Mutating a minibinder against a Gonapodya prolifera ABM domain

The target is an ABM domain-containing protein from Gonapodya prolifera.

Target sequence: MVIRTVAVLKAKKEQAEEVGKILADGAKAVKLNEPGCIEYTLLQDKSDPAVFIFVEQWKDEAAVEAHRTAPHFIEMNKKLKGKMGGAPSIHRVEPKA

Starting binder sequence: SQMEEWREAAKLDPKLRRMFRRLLRARRRFERARRAGSPDAEEAESELGDLEVDMFWEVQDFLIRLRRQQQ

In silico complex, binder last:
């Protein structure tokens, strides 16, 4: 069963541009290195440039577990240290319409 | 909720308990500064955000370790 996740992240205001670059590079690494990844789309809010959203699809729970422990994902989060304005808001979702 | 998850994890691990207590103090400091219109509110918000990020990842690490020990 496909796993669908929406993650909302907020950078510190002064860090928004650098965070965007880090997240974009991380998204490329996910798409290149994780065969269980169906979708990993990075979006930026047009009104608040510090707000970033990942729209994600994974083949199964094993793919999600592999993602959490992937070296490129861990490295991305190390680069983000001190730059984020709070904990990510993570939502497991299903199509409603 | 995320706060409920963090509170429960803090009951099980002394490091998470110390982090959670620090986070709660930072949250109260920020709310007080914000309500007062204090110039300290921006710095307090930044510190709270850092503590929330740290707590999030440490709780995730703890839960992964706990699940693996139970297997």
């Amino acid at each position: 069963m496909v796993i669908r996740t929406v993650a909302v992240l907020k950078a510190k205001k002064e860090q928004a541009e650098e965070v965007g670059k880090i997240l974009a590079d991380g998204a490329k690494a996910v798409k290149l290195n994780e065969p269980g990844c169906i979708e990993y789309t990075l979006l930026q809010d047009k009104s608040d440039p510090a707000v970033f959203i990942f729209v994600e699809q994974w083949k199964d729970e094993a793919a999600v577990e592999a993602h959490r422990t992937a070296p490129h994902f861990i490295e991305m989060n190390k680069k983000l240290k001190g730059k984020m304005g709070g904990a990510p808001s993570i939502h497991r979702v299903e199509p409603k319409a | 909720s995320q706060m409920e998850e963090w509170r429960e994890a803090a009951k099980l691990d002394p490091k998470l308990r110390r982090m959670f207590r620090r986070l709660l103090r930072a949250r109260r400091r920020f709310e007080r500064a914000r309500r007062a219109g204090s110039p300290d509110a921006e710095e307090a918000e930044s510190e709270l955000g850092d503590l929330e990020v740290d707590m999030f990842w440490e709780v995730q690490d703890f839960l992964i370790r706990l699940r693996r020990q139970q297997q």

All structures and binding effects described here come from computation, not from experiment.

What happens when the binder's Asp61, in its third helix, is changed to Met? Computed binding goes up. Asp61 has no lasting contact with the target, whereas Met61 grazes the target's Arg68. A flexible, nonpolar side chain may suit the hydrocarbon stem of that arginine, though so light a touch is only a partial explanation. This variant becomes the parent sequence, the best so far and the basis for further mutations.

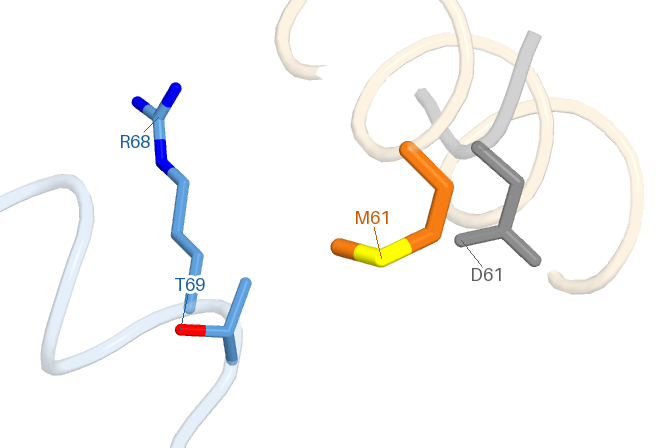
Asp61 to Met is shown near target Arg68 and Thr69, with the old side chain gray, the new one orange and target residues blue. Each close-up shows one of several predicted models, with close polar atoms joined by dashes; the text follows the consensus of the predictions, so the two can differ.

How does the binder fare with Glu47 to Thr, Gly49 to Ala, Val53 to Ala and Met61 to Asp together? The set is predicted to diminish binding. Position 47 makes no stable contact either way, Ala49 brushes the target's Gly85 to Ala87 loop, and Ala53 rests on target Met84 as well as Gly86. Asp61 trades the touch on target Arg68 for a faint one on Lys81.

The whole binder shifts. Its Ser46 loses a hydrogen bond to target Lys12, its Asp54 loses a salt bridge to target Lys81, and its Trp57 leaves target Phe73 and picks up Leu80. No single mutation can be blamed, and the parent sequence stays.

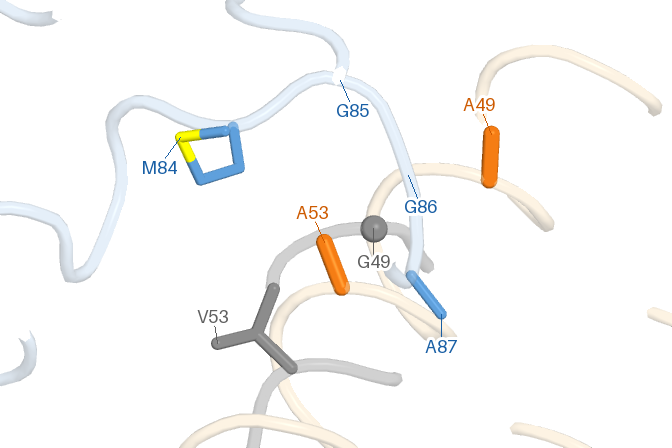
Val53 to Ala and Gly49 to Ala are shown with target Met84, Gly85, Gly86 and Ala87.

What about Trp57 to His along with Met61 to Gln? This pair is expected to hurt and is dropped. Binder Trp57 lies against Phe73 and Asn77 on a target helix, but the smaller, more polar histidine keeps only Asn77. Gln61 also gives up the touch on target Arg68. Less nonpolar coverage is a plausible cause, although the two effects cannot be separated.

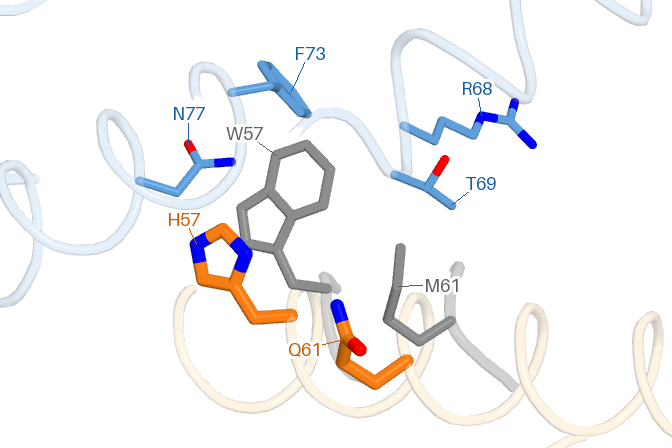
Trp57 to His and Met61 to Gln are shown with target Arg68, Thr69, Phe73 and Asn77.

Does changing Gln60 to Glu and Leu63 to Lys make a difference? The pair is predicted to stabilize the complex. Gln60 only skims target Arg68, while the similarly shaped but negative Glu60 forms a salt bridge with it. Position 63 has no steady contact before or after, so the bridge is the likelier cause, though it is not tested alone. Binder Glu42 also comes close to the like-charged target Glu14. Both mutations enter the parent sequence.

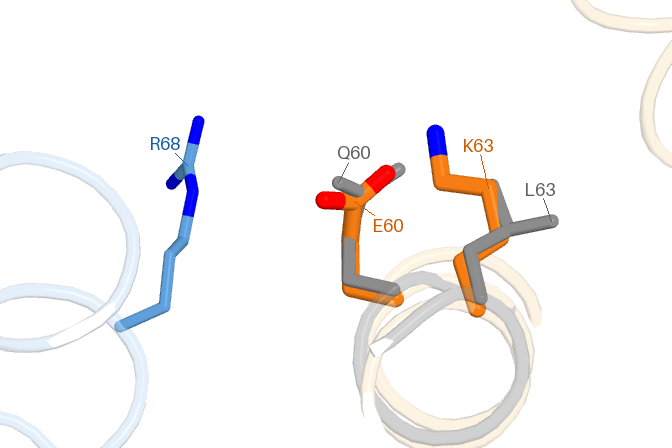
Gln60 to Glu and Leu63 to Lys are shown with target Arg68.

What follows from Met61 to Pro? Computed binding goes down sharply. In the current parent sequence, Met61 packs against target Arg68. Proline loses that contact, and binder Ile64 comes off target Glu65. Proline lacks the backbone hydrogen that a helix needs for its regular bonding, so it probably disturbs this stretch of the third helix. Met61 stays.

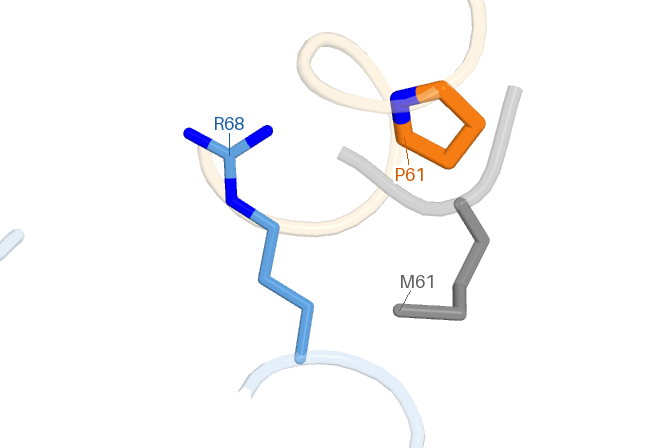
Met61 to Pro is shown with target Arg68.

And if Asp50 is changed to Met? The variant is far inferior by the score and is discarded. Binder Asp50 forms a salt bridge with Lys12 in a target loop, which uncharged methionine cannot do. The variant has no reliably predicted placement on the target, so its contacts are unknown. The charge pair may well help anchor the binder.

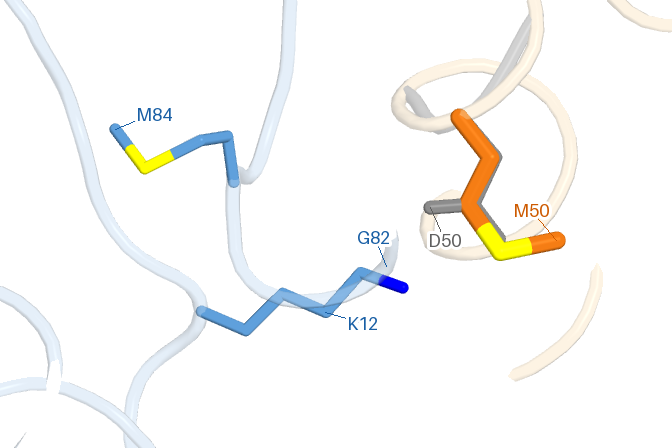
Asp50 to Met is overlaid on the parent sequence's pose, with target Lys12, Gly82 and Met84.

What does Gly49 to Ala do on its own? It is predicted to boost binding. Binder Gly49 only brushes target Met84, Gly85 and Gly86, whereas alanine's methyl group settles against Gly85. Glycines leave the target's backbone accessible to a small side chain, and alanine also favors a helix more than glycine does. Binder Glu42 moves away from target Glu14, and binder Glu52 lets go of target Gly86 and Ala87.

Ala49 joins the parent sequence. It was also in the unfavorable second trial, a reminder that a group's outcome need not apply to each member.

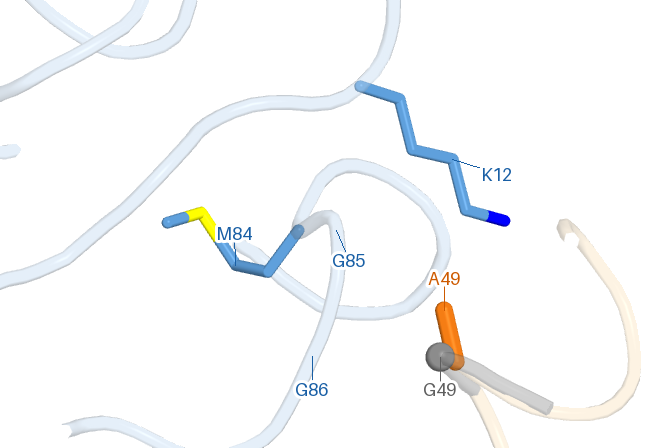
Gly49 to Ala is shown with target Lys12, Met84, Gly85 and Gly86.

Does Ala36 to Gly, in the binder's second helix, matter? Computed binding is essentially unchanged. Neither residue makes a lasting contact with the target, which fits the lack of effect. The parent sequence keeps alanine.

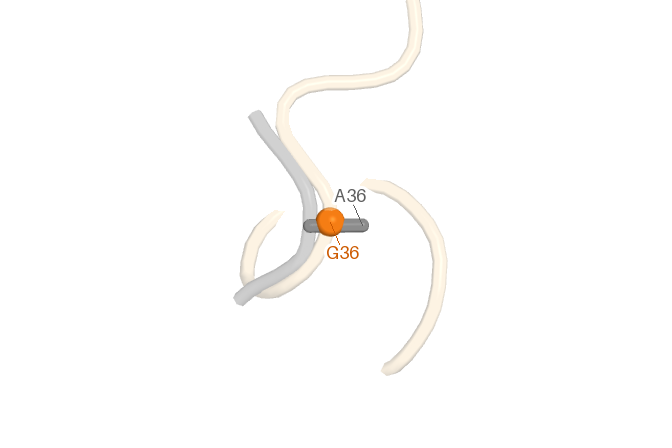
Ala36 to Gly is shown, with no target residue near enough to be drawn.

How does Ile64 to Arg turn out? It is predicted to destabilize the complex. Binder Ile64 packs against Glu65 on a target helix, and arginine replaces that packing with a salt bridge. However, binder Trp57 and Met61 both lose their packing on target Arg68. The new positive charge may unsettle that nearby arginine, costing more than the bridge provides. Ile64 is retained.

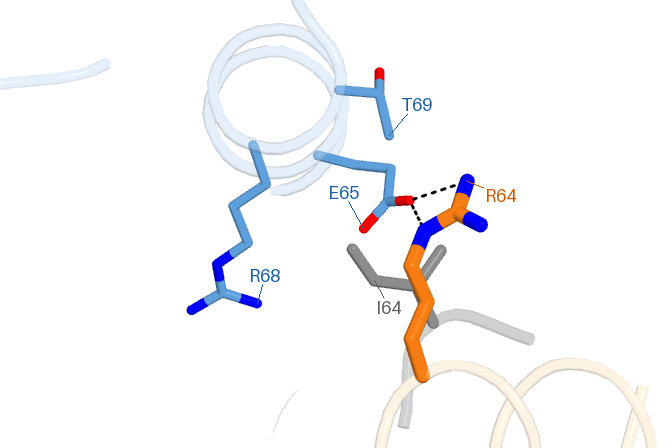
Ile64 to Arg is shown with target Glu65, Arg68 and Thr69.

What comes of combining Glu42 to Arg, Asp50 to Glu, Trp57 to Arg and the binder's own Arg68 to Glu? The combination is expected to hurt badly and is set aside. Glu50 preserves the salt bridge to target Lys12, and Arg42 gives up only a faint touch on target Lys13. Arg57, however, keeps none of tryptophan's packing on target Arg68, Phe73 and Asn77, and binder Glu68 cannot pair with target Glu65 as arginine does.

Binder Met61 and Ile64 lose their packing too, while binder Gln2 gains a hydrogen bond to the backbone of target Pro88. The changes at 57 and 68 look the most costly, but neither is isolated.

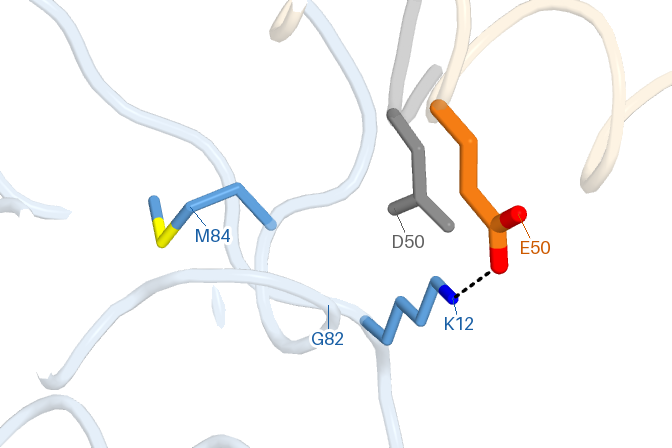
Asp50 to Glu is shown with target Lys12, Gly82 and Met84.

What is the effect of Gln2 to His, in the binder's first helix? Predicted binding stays about level. Gln2 lightly touches target Ala87 and Pro88, and histidine forms a hydrogen bond to the Pro88 backbone. Such a bond may merely replace one with water, yielding little overall. The mutation is not adopted here.

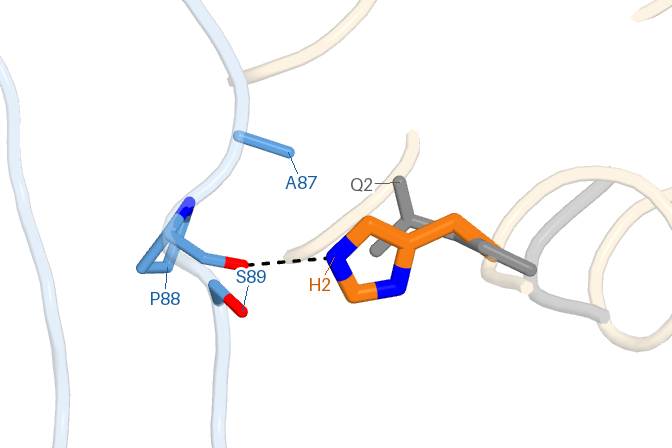
Gln2 to His is shown with target Ala87, Pro88 and Ser89.

What if Gln2 to His comes with Glu4 to Arg, Asp13 to Asn and Met61 to Leu? Computed binding hardly moves, and the parent sequence stands. His2 again bonds to the backbone of target Pro88, while binder positions 4 and 13 have no steady contacts in either form. Leu61 only grazes target Arg68 and Thr69, where methionine packs on Arg68, and binder Arg67 loses its salt bridge to target Glu65. These changes may be minor or may offset one another.

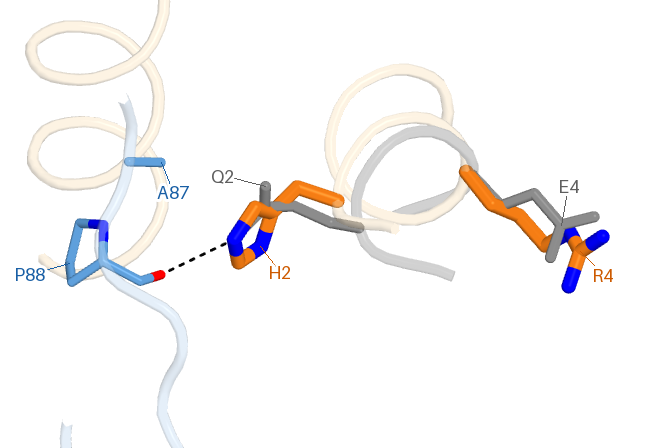
Gln2 to His and Glu4 to Arg are shown with target Ala87 and Pro88.

How do Gln2 to His and Glu4 to Arg fare alongside Glu47 to Thr and Val53 to Phe? This set is expected to help. His2 makes its bond to target Pro88, and positions 4 and 47 still have no stable contacts. Binder Val53 rests only on target Gly86, but phenylalanine spreads across Asn77, Leu80, Lys81 and Met84, where a target helix runs into a loop. Binder Glu52 regains target Gly86, and binder Trp57 adds target Pro88.

Leucine, methionine and the stem of lysine offer a nonpolar surface suited to an aromatic ring, making Phe53 the likeliest contributor, though this trial does not prove it. All four mutations pass into the parent sequence.

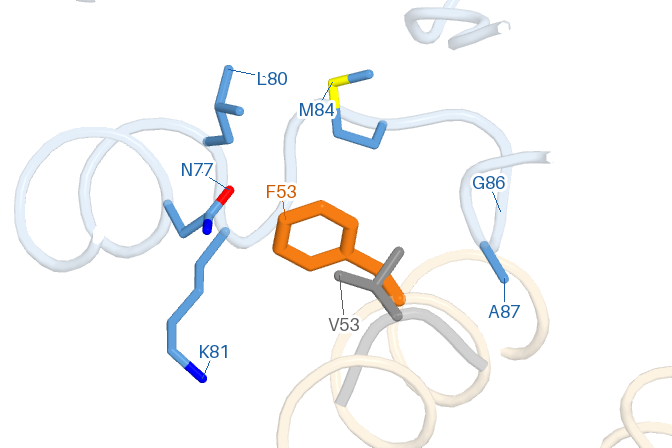
Val53 to Phe is shown with target Asn77, Leu80, Lys81, Met84, Gly86 and Ala87.

What does Phe53 to Thr do by itself? Computed binding goes down. Threonine forms a hydrogen bond to the backbone of target Gly86 but abandons the patch that phenylalanine covers. Binder Glu52 and Trp57 also lose their respective contacts with target Gly86 and Pro88. This single mutation suggests that broad nonpolar packing is worth more here than a polar bond. Phe53 remains.

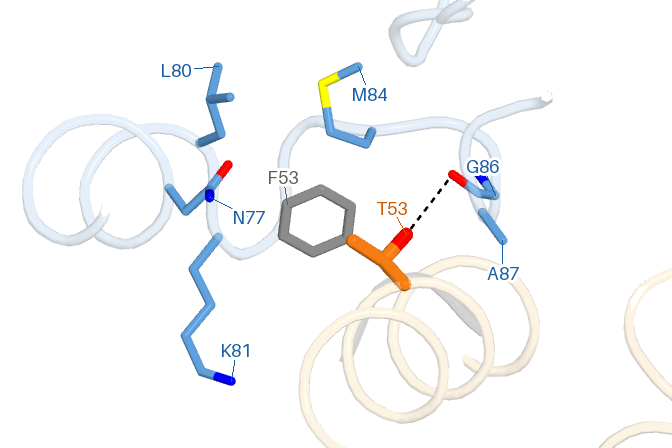
Phe53 to Thr is shown with target Asn77, Leu80, Lys81, Met84, Gly86 and Ala87.

Is anything altered by Glu42 to Asp? Predicted binding is much the same. Binder Glu42 again sits near target Glu14 in this parent sequence, and the shorter aspartate makes no steady contact. Separating the like charges brings no clear benefit, so any repulsion is probably weak. Glu42 is kept.

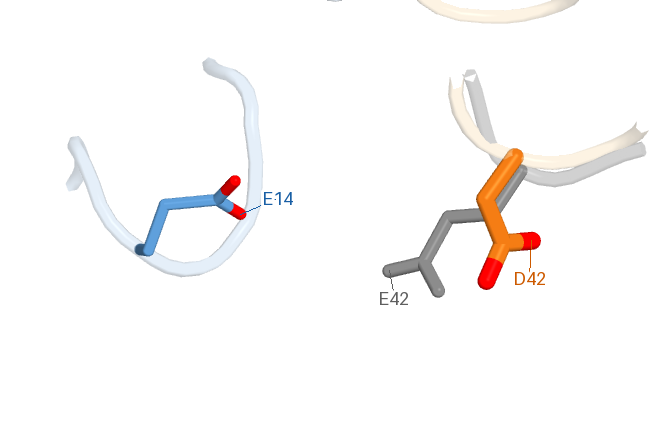
Glu42 to Asp is shown with target Glu14.

Where do Gly37 to Arg, Thr47 to Glu, Phe53 to Val and Met61 to Leu lead? Together they are predicted to diminish binding, and none is kept. Binder positions 37 and 47 make no lasting contacts, and Leu61 brushes target Arg68 and Thr69, much as methionine here brushes Arg68. Val53 retreats from the nonpolar patch to target Gly86.

Binder Ser46 gains a backbone hydrogen bond to target Lys12, but Glu52, Trp57 and Ile64 lose their respective contacts with target Gly86, Pro88 and Thr69. The resemblance to the threonine variant points to the missing ring, although the other mutations may contribute.

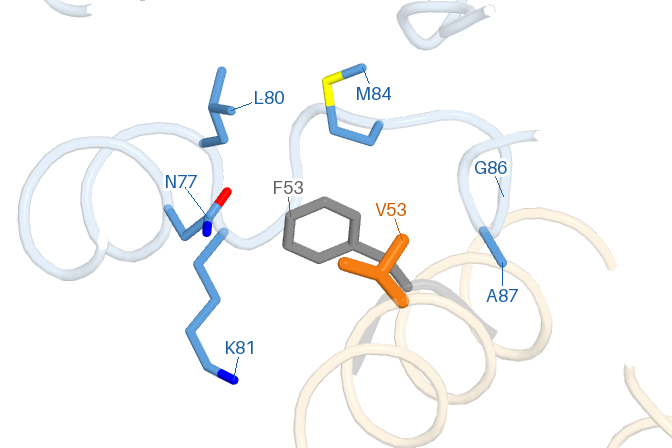
Phe53 to Val is shown with target Asn77, Leu80, Lys81, Met84, Gly86 and Ala87.

The best design overall comes from the thirteenth trial. It carries His2, Arg4, Thr47, Ala49, Phe53, Glu60, Met61 and Lys63, has a confidently predicted interface, and is far superior to the starting binder by the score.

Final binder sequence: SHMREWREAAKLDPKLRRMFRRLLRARRRFERARRAGSPDAEEAESTLADLEFDMFWEVEMFKIRLRRQQQ

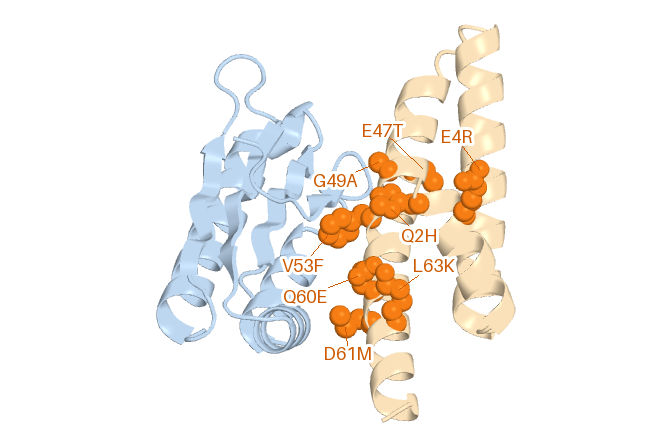
The final complex shows the target in pale blue and the binder in pale orange, with side chains that differ from the start as orange spheres.

The predictions favor a binder whose third helix presents large aromatic side chains in the middle of the interface. Phe53 covers target Asn77, Leu80, Lys81 and Met84, and Trp57 covers target Arg68, Phe73, Asn77 and Pro88. Along the target's Gly85 to Pro88 loop, a small alanine suits binder position 49. Binder Trp6 and Phe56 also pack on this loop, though neither is varied here.

Around this core, the predictions favor complementary charges: binder Asp50 for target Lys12 and, less directly tested, Glu60 for target Arg68. The untested Asp54 pairs with target Lys81, and the binder's Arg67 and Arg68 pair with target Glu65. Nonpolar Met61 and Ile64 are favored beside that same target helix.

The changes to avoid, by these predictions, are removing the charge at binder position 50, putting proline at 61, and replacing the rings at 53 or 57 with smaller or more polar side chains. A new hydrogen bond or salt bridge is not expected to help when it costs existing packing.